# Reviewing a nanobody against SirA from Priestia koreensis

The surface of SirA covered by the starting nanobody was largely helical, with aromatic and aliphatic side chains set among charged and polar ones. The binder reached it through its three complementarity-determining loops, CDR1, CDR2 and CDR3.

Target sequence: MMRKYDIYLIEKEVANHYYQRAGLIFQLFKDFQQPSHIQYDELKKQVEYITKPLPIEELEDAIESAFLHTTAFFKGEKQYKLSILKTQSRARIKMYDRLISLEGIGGVDAETAFFEVLRKLNPYFLAMDFTKEQYGWLTPIKTKKFI

Starting nanobody: DVQLVESGGGLVQAGGSLRLSCAASGFTFDDYNMYWGRQAPGKGREWVSGINFDGFFTAYASSVKGRFTISRDNAKNTLYLQMNNLKPEDTALYYCVKGDGPDLLPGIRLKGLNYWGQGTQVTVSS

Computed backbone of the complex, before any changes:
Amino acid sequence: MMRKYDIYLIEKEVANHYYQRAGLIFQLFKDFQQPSHIQYDELKKQVEYITKPLPIEELEDAIESAFLHTTAFFKGEKQYKLSILKTQSRARIKMYDRLISLEGIGGVDAETAFFEVLRKLNPYFLAMDFTKEQYGWLTPIKTKKFI
Amino acid sequence: DVQLVESGGGLVQAGGSLRLSCAASGFTFDDYNMYWGRQAPGKGREWVSGINFDGFFTAYASSVKGRFTISRDNAKNTLYLQMNNLKPEDTALYYCVKGDGPDLLPGIRLKGLNYWGQGTQVTVSS
């Protein structure tokens, strides 16, 4: 029903070397979701080494520029809501120091609109859905045969 | 079965050099981080160096940094440790170690490493 994406900005060299192995990054973050994990401090250090702080002001400028004249766009403190009534799509994006939390309800158009803003800013955003165990780079990955 | 076979150890005088090799089989070598560990007489195992799956990221224990160089040749399924300016305290049984977790950077997560070779002896005399 509700879709939730955790989105991180991956350090350039890590993204370049692991782009075809994003499953390793996903597994690291999946384990990191467990604060009671025996090795949580080590996991946290790895997350901090492989990610970058978000460029909050650039992100806010880009989001606002994209949706400034949109009737169902609402601005808050480091968070935004977008509704697209035509497809009954709603999304909320929240920004923390290193994490973007994006939630979607109904159709997918609202969260897709936020994804488009993010991927134009930086090629190294990785989006993760821990409930569905799905992940992907927001920038298109070169097509390869996987057989 | 995972097999890790170390070689290149020996007796060397302080200040000398040795190059260790580890032949790996039984797994897809270039899918895993690899490590060198060591065990000095009467002491527990300690981490020495690590290298990520493609060789770009490396890490070293502070006691060997600047003197030891880890490398890998994925075409030959072989891990290497070049040891320069050896000291008596480097005397130990050196082990090739296969990574087995979601650890991306080779120097941060060392617990739970389950695949160790038989080791090769390095003895450094004064």
């Amino acid at each position: 029903m509700m879709r939730k994406y955790d989105i991180y900005l991956i350090e350039k060299e890590v993204a370049n070397h692991y782009y075809q192995r994003a499953g390793l990054i996903f597994q690291l973050f999946k384990d990191f979701q467990q604060p009671s994990h025996i090795q949580y401090d080590e996991l946290k250090k790895q997350v901090e080494y492989i990610t970058k702080p978000l460029p909050i002001e650039e992100l806010e400028d880009a989001i606002e520029s994209a949706f400034l004249h949109t009737t169902a766009f609402f601005k808050g403190e480091k968070q935004y809501k977008l509704s697209i009534l035509k497809t009954q799509s709603r999304a909320r994006i929240k920004m923390y120091d290193r994490l973007i939390s994006l939630e979607g309800i109904g159709g997918v158009d609202a969260e897709t609109a936020f994804f488009e803003v993010l991927r134009k800013l930086n090629p190294y955003f990785l989006a993760m859905d821990f409930t569905k165990e799905q992940y992907g780079w927001l920038t298109p990955i070169k097509t390869k045969k996987f057989i | 079965d995972v097999q890790l076979v170390e070689s290149g150890g020996g007796l060397v005088q302080a200040g000398g050099s040795l190059r260790l090799s580890c032949a790996a089989s039984g797994f897809t070598f270039d899918d895993y981080n690899m490590y060198w560990g060591r065990q000095a007489p009467g002491k527990g195992r300690e981490w020495v160096s690590g290298i990520n799956f493609d060789g770009f990221f490396t890490a070293y224990a502070s006691s060997v940094k600047g003197r030891f160089t880890i490398s890998r040749d994925n075409a030959k399924n072989t891990l290497y440790l070049q040891m320069n300016n050896l000291k008596p305290e480097d005397t130990a049984l050196y082990y090739c170690v296969k990574g087995d977790g979601p650890d991306l950077l080779p120097g941060i997560r060392l617990k739970g490493l389950n695949y160790w070779g038989q080791g090769t002896q390095v003895t450094v005399s004064s």

Numbering runs sequentially along each chain and follows no antibody scheme. All structures and outcomes here were computed, not measured, and real binding may differ. A script chose the swaps, and each candidate was built from and compared with the best design so far, the incumbent.

## Gly107Ser

The binder's Gly107, in CDR3, had no steady contact with the target. With Gly107Ser in place, predicted affinity fell sharply.

The serine formed a hydrogen bond to the target's Glu42, but the neighbouring binder residue Ile108 lost its packing against target Gln46 and Tyr49. The polar gain probably came at the cost of the loop's fit. The starting design remained the incumbent.

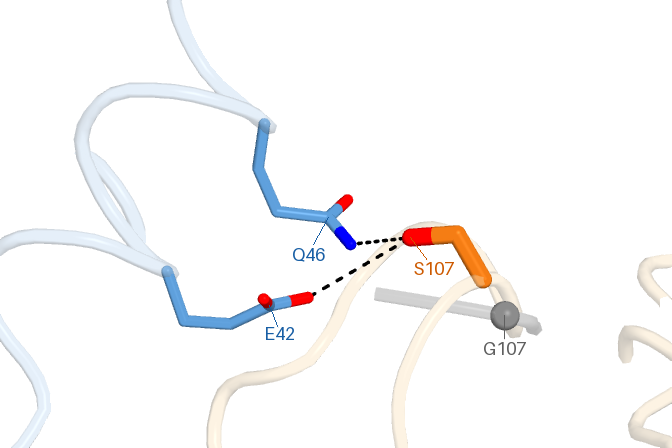
Gly107Ser with target Glu42 and Gln46, coloured as in all close-ups: old side chain gray, new one orange, target residues blue. Each close-up shows one of several predicted models, with close polar atoms joined by dashes; some don't hold up in repeat predictions, and the text doesn't count them.

## Pro102Gln + Pro106Ala

Both prolines sat in CDR3. Pro102 only grazed the target's Leu28, Asp31 and Gln46, and Pro106 made no lasting contact. Predicted binding improved over the incumbent, and both swaps were carried forward.

Gln102 hydrogen-bonded to target Arg21, Ala106 stayed out of contact, and the binder shifted on the target. In CDR2, Phe53 gained target Leu24, while Asp54 gave up packing against target His17 and both packed against and hydrogen-bonded to target Tyr18. The binder's Asp30 and Asp31, in CDR1, lost their bonds to Arg21. Removing two rigid prolines may have let CDR3 settle differently, though neither swap was tested alone.

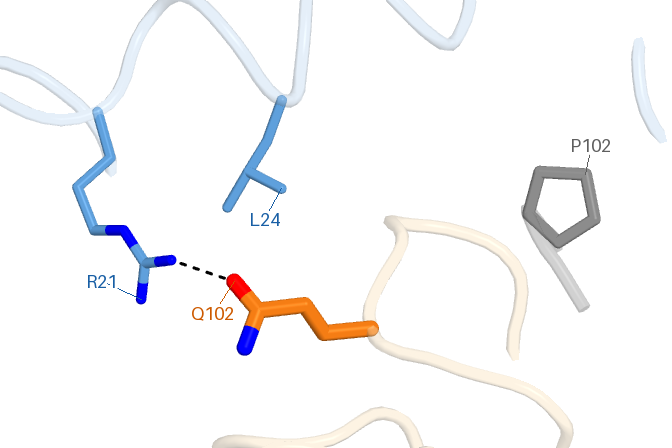
Pro102Gln with target Arg21 and Leu24, the old binder laid onto the new pose.

## Phe53Trp + Ile108Ala

The binder's Phe53 rested against target Tyr18, Arg21 and Leu24, whereas Ile108 now only brushed target Gln39 and Glu42. In the prediction, the pair seemed to diminish affinity greatly and was dropped.

No reliable binding arrangement emerged, so there were no new contacts to read. Tryptophan may have been too large for the site, or the shorter residue at 108 may have unsettled CDR3.

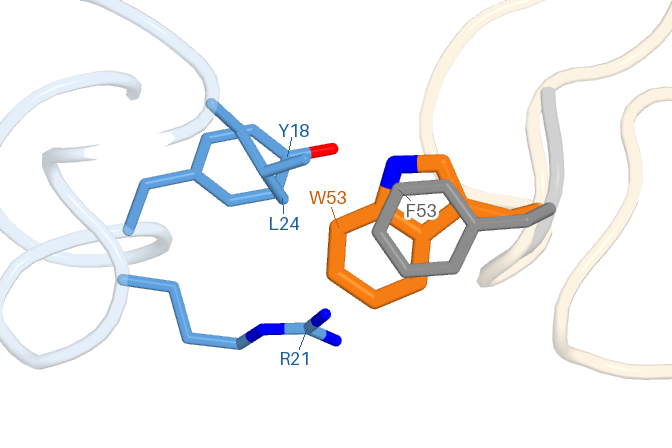
Phe53Trp overlaid on the earlier pose, with target Tyr18, Arg21 and Leu24.

## Phe57Tyr + Ile108Ser

In CDR2, Phe57 lay against the target's Val14, Tyr18, Tyr49 and Ile50, and Ile108 still had only glancing contacts. With these swaps, the binder was expected to bind far more loosely, so the incumbent stood.

The candidate could not be placed with confidence. A hydroxyl may have been costly in Phe57's mostly nonpolar surroundings. However, both candidates that shortened Ile108 had now fared badly, so that residue could also have mattered.

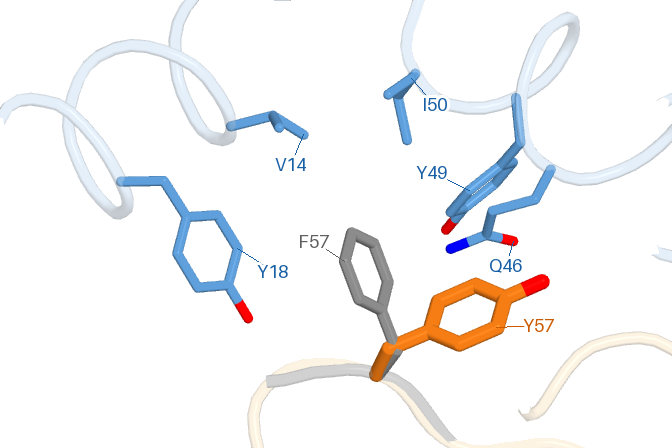
Phe57Tyr overlaid on the earlier pose, with target Val14, Tyr18, Tyr49 and Ile50.

## Gly107Ser

This swap returned on an incumbent carrying Gln102 and Ala106, in which Gly107 still lacked a steady target contact. Taken alone, it was predicted to tighten binding, and it was kept.

Ser107 made a backbone hydrogen bond to target Gln39, and the binder's Arg109 gained a salt bridge with target Glu42. The same swap had thus given opposite results in two backgrounds. Serine restricts the backbone more than glycine does, which plausibly suited the loop only after the prolines had gone and the pose had moved.

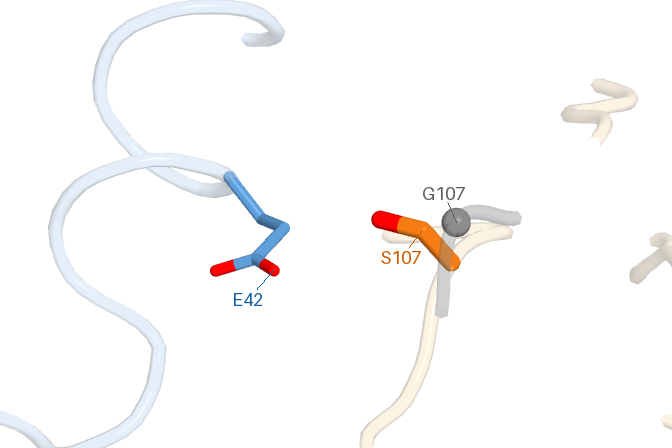
Gly107Ser with target Glu42.

## Arg109Gln

The binder's Arg109, in CDR3, held the new salt bridge to target Glu42. The computed result for Arg109Gln was much weaker binding, and arginine stayed.

The modelled complex became too uncertain to interpret. Glutamine can donate hydrogen bonds but is shorter and uncharged, so losing the charge pair was the likely cause.

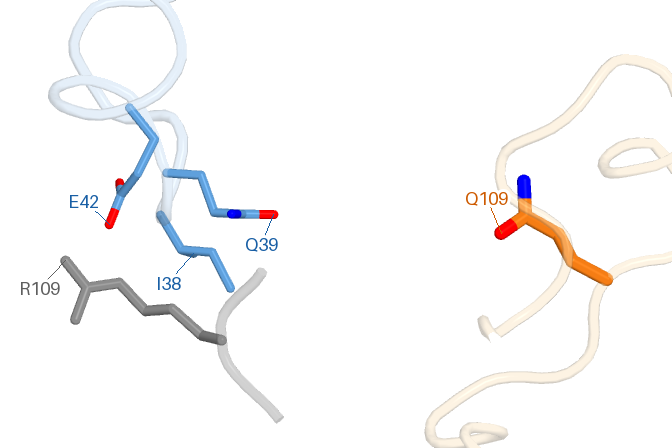
Arg109Gln overlaid on the earlier pose, with target Ile38, Gln39 and Glu42.

## Phe56Val + Phe57Trp

These adjacent CDR2 rings both touched target Val14 and Tyr18, with Phe56 also reaching His17 and Phe57 reaching Tyr49 and Ile50. When both were replaced, predicted affinity dropped steeply, and the candidate was discarded.

No dependable pose was found. Valine may have left a gap, tryptophan may have crowded its neighbours, or both.

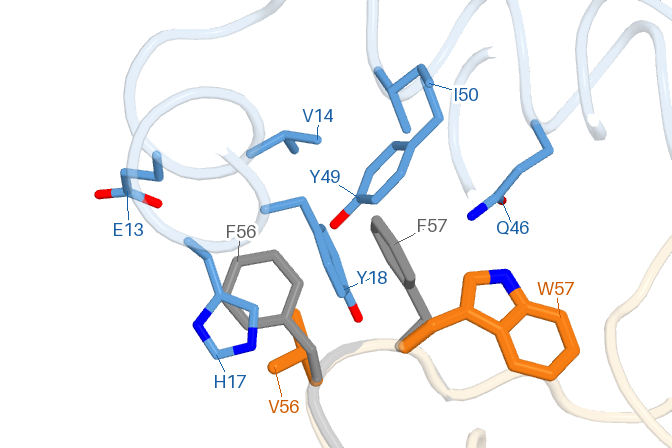
Phe56Val + Phe57Trp overlaid on the earlier pose, with target Val14, His17, Tyr18, Tyr49 and Ile50.

## Asp54Trp + Leu105Phe

The binder's Asp54 hydrogen-bonded to target His17 and Tyr18, while Leu105 in CDR3 nestled among target Gln39, Glu42, Leu43 and Gln46. Modelled binding deteriorated badly against the incumbent, which was retained.

The binder's position was left unresolved. Tryptophan could not accept hydrogen bonds as the carboxylate had, and phenylalanine may have overfilled the leucine's site.

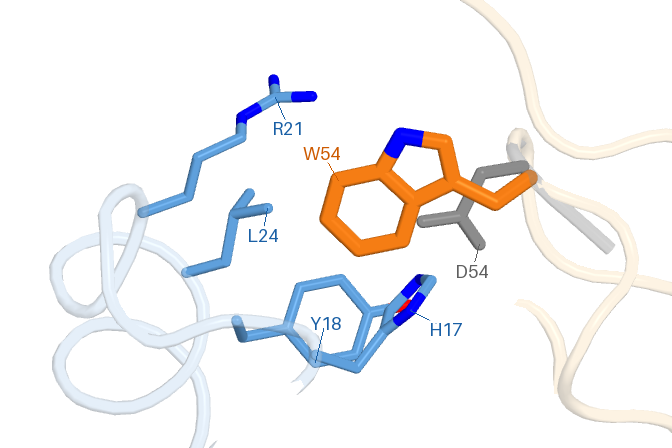
Asp54Trp overlaid on the earlier pose, with target His17, Tyr18, Arg21 and Leu24.

## Phe57Tyr + Leu104Tyr

Phe57 occupied its nonpolar patch, and Leu104 in CDR3 sat against target Tyr18, Leu24 and Ile25, its backbone hydrogen-bonded to target Gln46. The two tyrosines appeared to reduce predicted affinity severely and were not kept.

The prediction offered no trustworthy arrangement. Both swaps brought hydroxyls to largely hydrophobic sites, and the one at 104 also added considerable bulk. Either could have spoiled the fit.

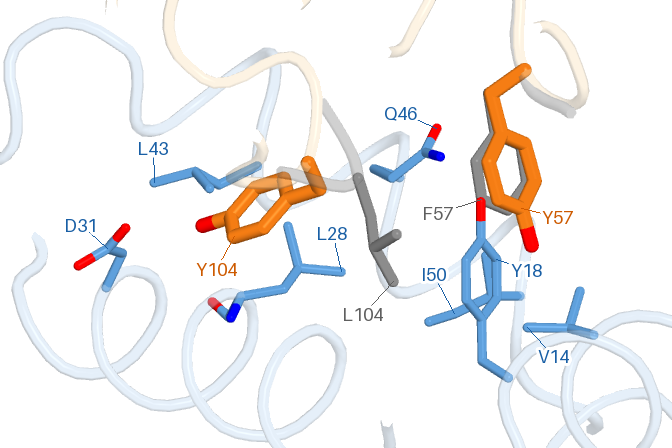
Phe57Tyr + Leu104Tyr overlaid on the earlier pose, with target Val14, Tyr18, Leu28, Gln46 and Ile50.

## Lys111Tyr

The binder's Lys111, in CDR3, had no persistent target contact in the incumbent. Once it became tyrosine, the binder was predicted to hold the target far more loosely, so lysine remained.

The complex lost any well-defined pose, which the contacts did not explain. An indirect effect on loop shape or charge was possible.

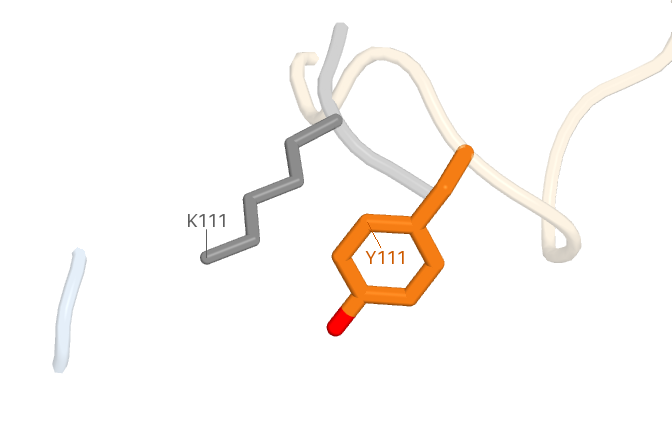
Lys111Tyr overlaid on the earlier pose, with no target residue close enough to draw.

## Arg109Ser

This swap again replaced the binder arginine paired with target Glu42. On its own, it was expected to bind much less tightly than the incumbent and was set aside.

Ser109 found no steady partner, and the losses spread along CDR3. Leu104 lost its backbone bond to target Gln46, and Leu105 came away from target Glu42 and Leu43. Together with the glutamine result, this suggested that the salt bridge helped hold the whole loop in place.

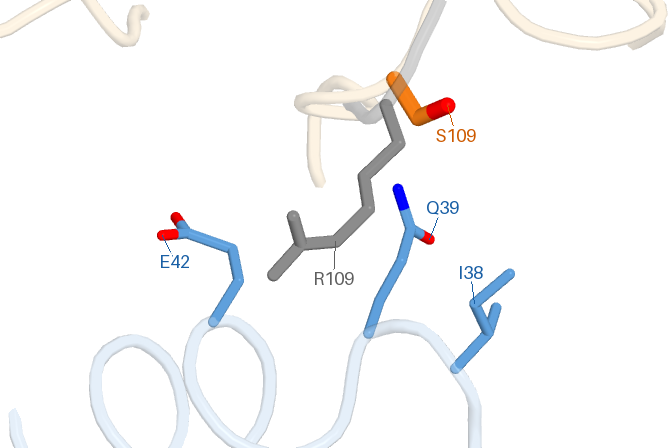
Arg109Ser with target Ile38, Gln39 and Glu42.

## Asn52Ile + Asp103Lys

Asn52 in CDR2 hydrogen-bonded to target Tyr18, and Asp103 in CDR3 only skimmed target Leu24. The computation gave tighter binding for this pair, which became the incumbent.

Ile52 made only slight contact with Tyr18, and Lys103 had no steady partner. Elsewhere in the binder, Arg109 gained packing against target Ile38 and Gln39, while Phe53 lost target Arg21 and Phe57 lost Tyr18. The benefit was probably indirect, through loop positioning or the more positive charge, and could not be assigned to either swap.

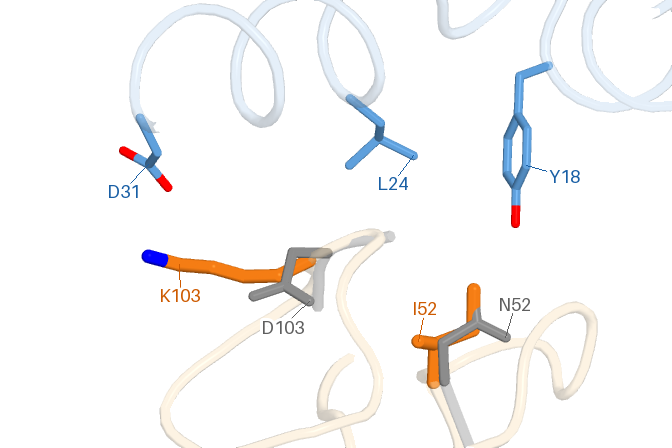
Asn52Ile + Asp103Lys with target Tyr18, Leu24 and Asp31.

## Lys103Leu + Arg109Phe

The binder's Lys103 had no stable contact. Arg109 by now lay along target Ile38 and Gln39, hydrogen-bonded to the Ile38 backbone and paired with Glu42. With both made hydrophobic, predicted affinity fell a long way, and the incumbent stayed.

No credible complex emerged. Phenylalanine could supply neither of arginine's polar bonds, a likely cause given the earlier swaps at 109. The effect of Leu103 remained unknown.

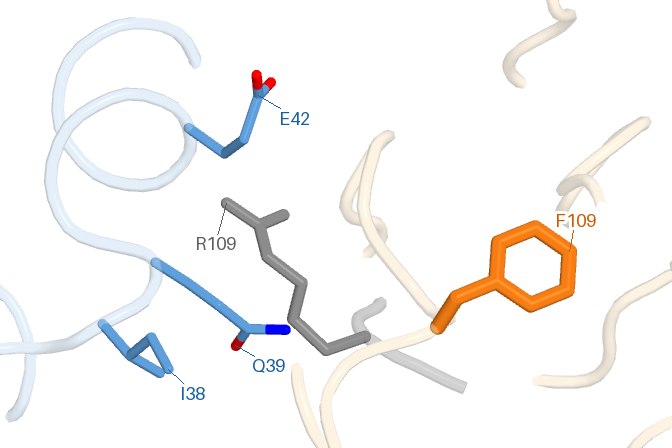
Arg109Phe with target Ile38, Gln39 and Glu42.

## Phe53Asp + Leu104Thr

Both original binder residues leaned on target Leu24, and Leu104 also met target Tyr18 and Ile25. Predicted binding worsened greatly relative to the incumbent, and neither swap was adopted.

The binder had no convincing placement. Smaller, polar side chains probably covered this hydrophobic patch poorly. Since the candidates with larger residues here had also suffered, fit may have mattered as much as nonpolar character.

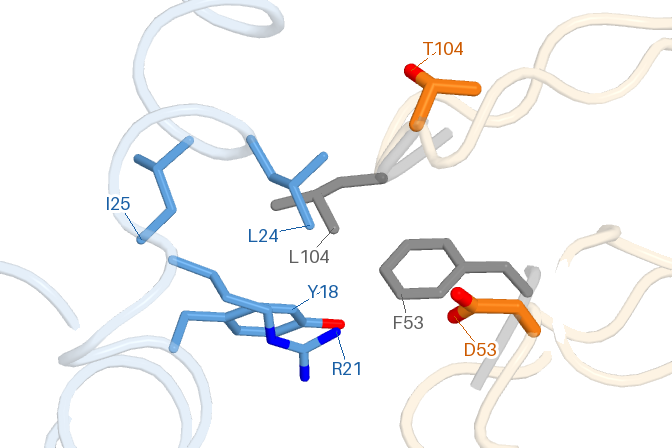
Phe53Asp + Leu104Thr with target Tyr18, Arg21, Leu24 and Ile25.

## Phe56Ile + Gln102Asp

The binder's Phe56 covered target Val14, His17 and Tyr18, and Gln102 hydrogen-bonded to target Arg21. The swaps seemed to weaken modelled affinity drastically and were rejected.

Although aspartate might have paired with Arg21, the pose was too doubtful to show it. Its shorter reach may have been a problem, as may the loss of a flat ring at 56.

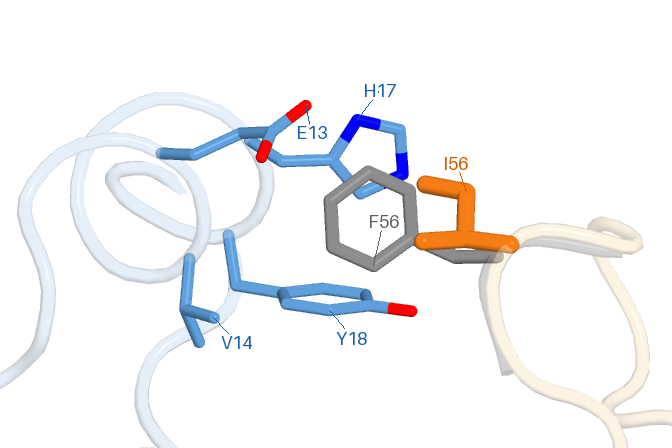
Phe56Ile overlaid on the earlier pose, with target Glu13, Val14, His17 and Tyr18.

## Phe56Glu + Arg109Phe

This candidate replaced the binder ring lying against target Val14, His17 and Tyr18, along with the arginine bonded to target Ile38 and Glu42. So altered, the binder was expected to bind much more loosely, leaving the incumbent in place.

No settled pose was obtained. Losing Arg109 may have been enough, although glutamate at 56 also removed a ring and may have been repelled by the target's nearby Glu13.

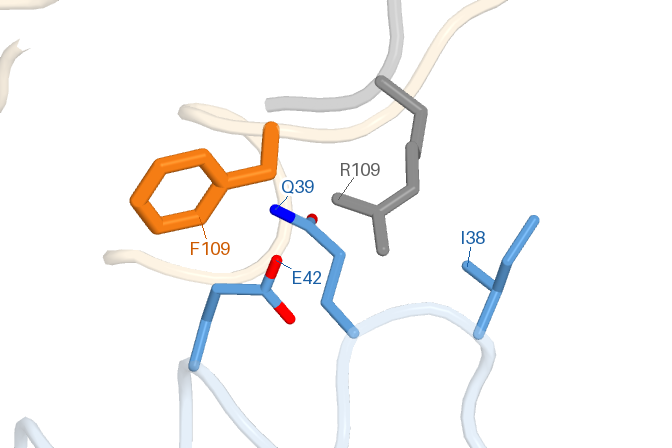
Arg109Phe overlaid on the earlier pose, with target Ile38, Gln39 and Glu42.

## Phe57Ile + Leu104Phe

The binder's Phe57 contacted target Val14, Tyr49 and Ile50, and Leu104 contacted target Tyr18, Leu24 and Ile25. This candidate was predicted to bind far less tightly than the incumbent and went no further.

Its placement was unreliable, even though both positions stayed hydrophobic. As with the other candidates at these sites, a mismatch of shape was a plausible cause.

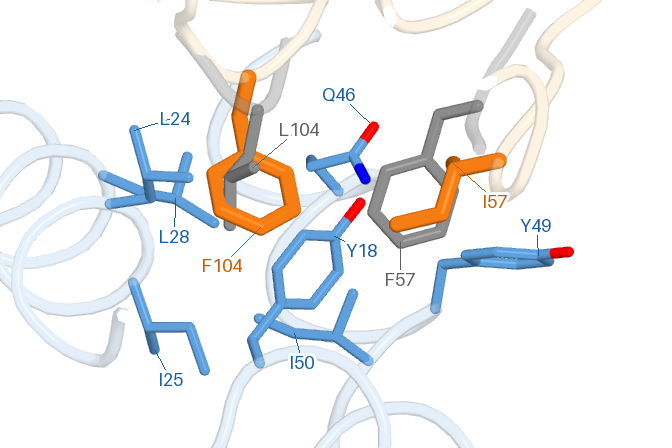
Phe57Ile + Leu104Phe with target Tyr18, Leu24, Ile25, Tyr49 and Ile50.

## Gln102Met + Leu105Asn

The binder's Gln102 bonded to target Arg21, and Leu105 sat among target Gln39, Glu42, Leu43 and Gln46. The computed outcome was weaker binding, though by less than in the other losses, and the incumbent held.

Met102 merely grazed target Arg21 and Leu24, and Asn105 kept only Leu43. The binder's Ser107 gained packing against Glu42, but Arg109 lost its bond to the target's Ile38 backbone. Lost hydrogen bonds and thinner packing probably outweighed that gain.

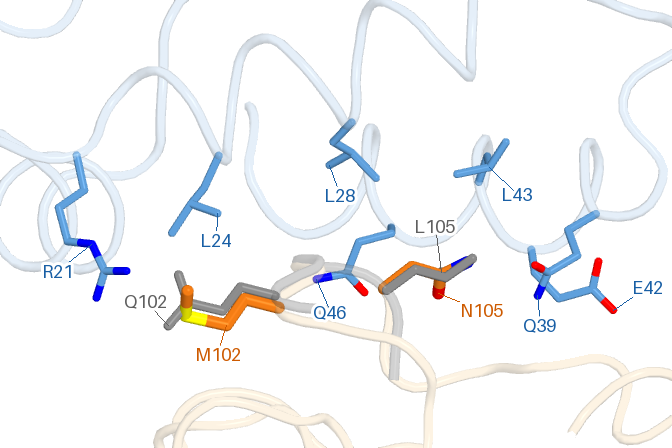
Gln102Met + Leu105Asn with target Arg21, Leu24, Gln39, Glu42, Leu43 and Gln46.

## Asn52Ile + Pro102Gln + Asp103Lys + Pro106Ala + Gly107Ser

The best design carried these five swaps. It was predicted to bind far better than the start, with a confidently modelled interface.

Final nanobody: DVQLVESGGGLVQAGGSLRLSCAASGFTFDDYNMYWGRQAPGKGREWVSGIIFDGFFTAYASSVKGRFTISRDNAKNTLYLQMNNLKPEDTALYYCVKGDGQKLLASIRLKGLNYWGQGTQVTVSS

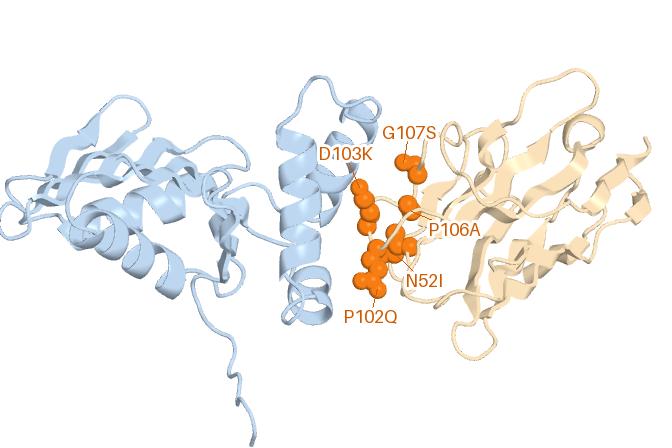
The final complex, with the target pale blue, the binder pale orange and the side chains that differ from the start as orange spheres.

## What the predictions favored on SirA

The clearest preference was for arginine at binder position 109, pairing with target Glu42 and bonding to the Ile38 backbone. Both single replacements were heavily penalized.

The hydrophobic contacts came from binder Phe53 and Leu104 around target Leu24, Phe56 against Val14, His17 and Tyr18, Phe57 against Val14, Tyr49 and Ile50, and Leu105 beside Leu43. The favored polar partners were binder Asp54 for target His17 and Tyr18, and binder Gln102 for target Arg21. These positions were only changed in pairs, so their individual requirements were less certain.

The predictions also favored a CDR3 without its prolines at 102 and 106, serine at 107 only in that background, and Ile52 together with Lys103. They argued against removing the charge at 109, resizing the hydrophobic contact residues or making them polar, and assuming that a residue with no target contact, such as Lys111, was free to change.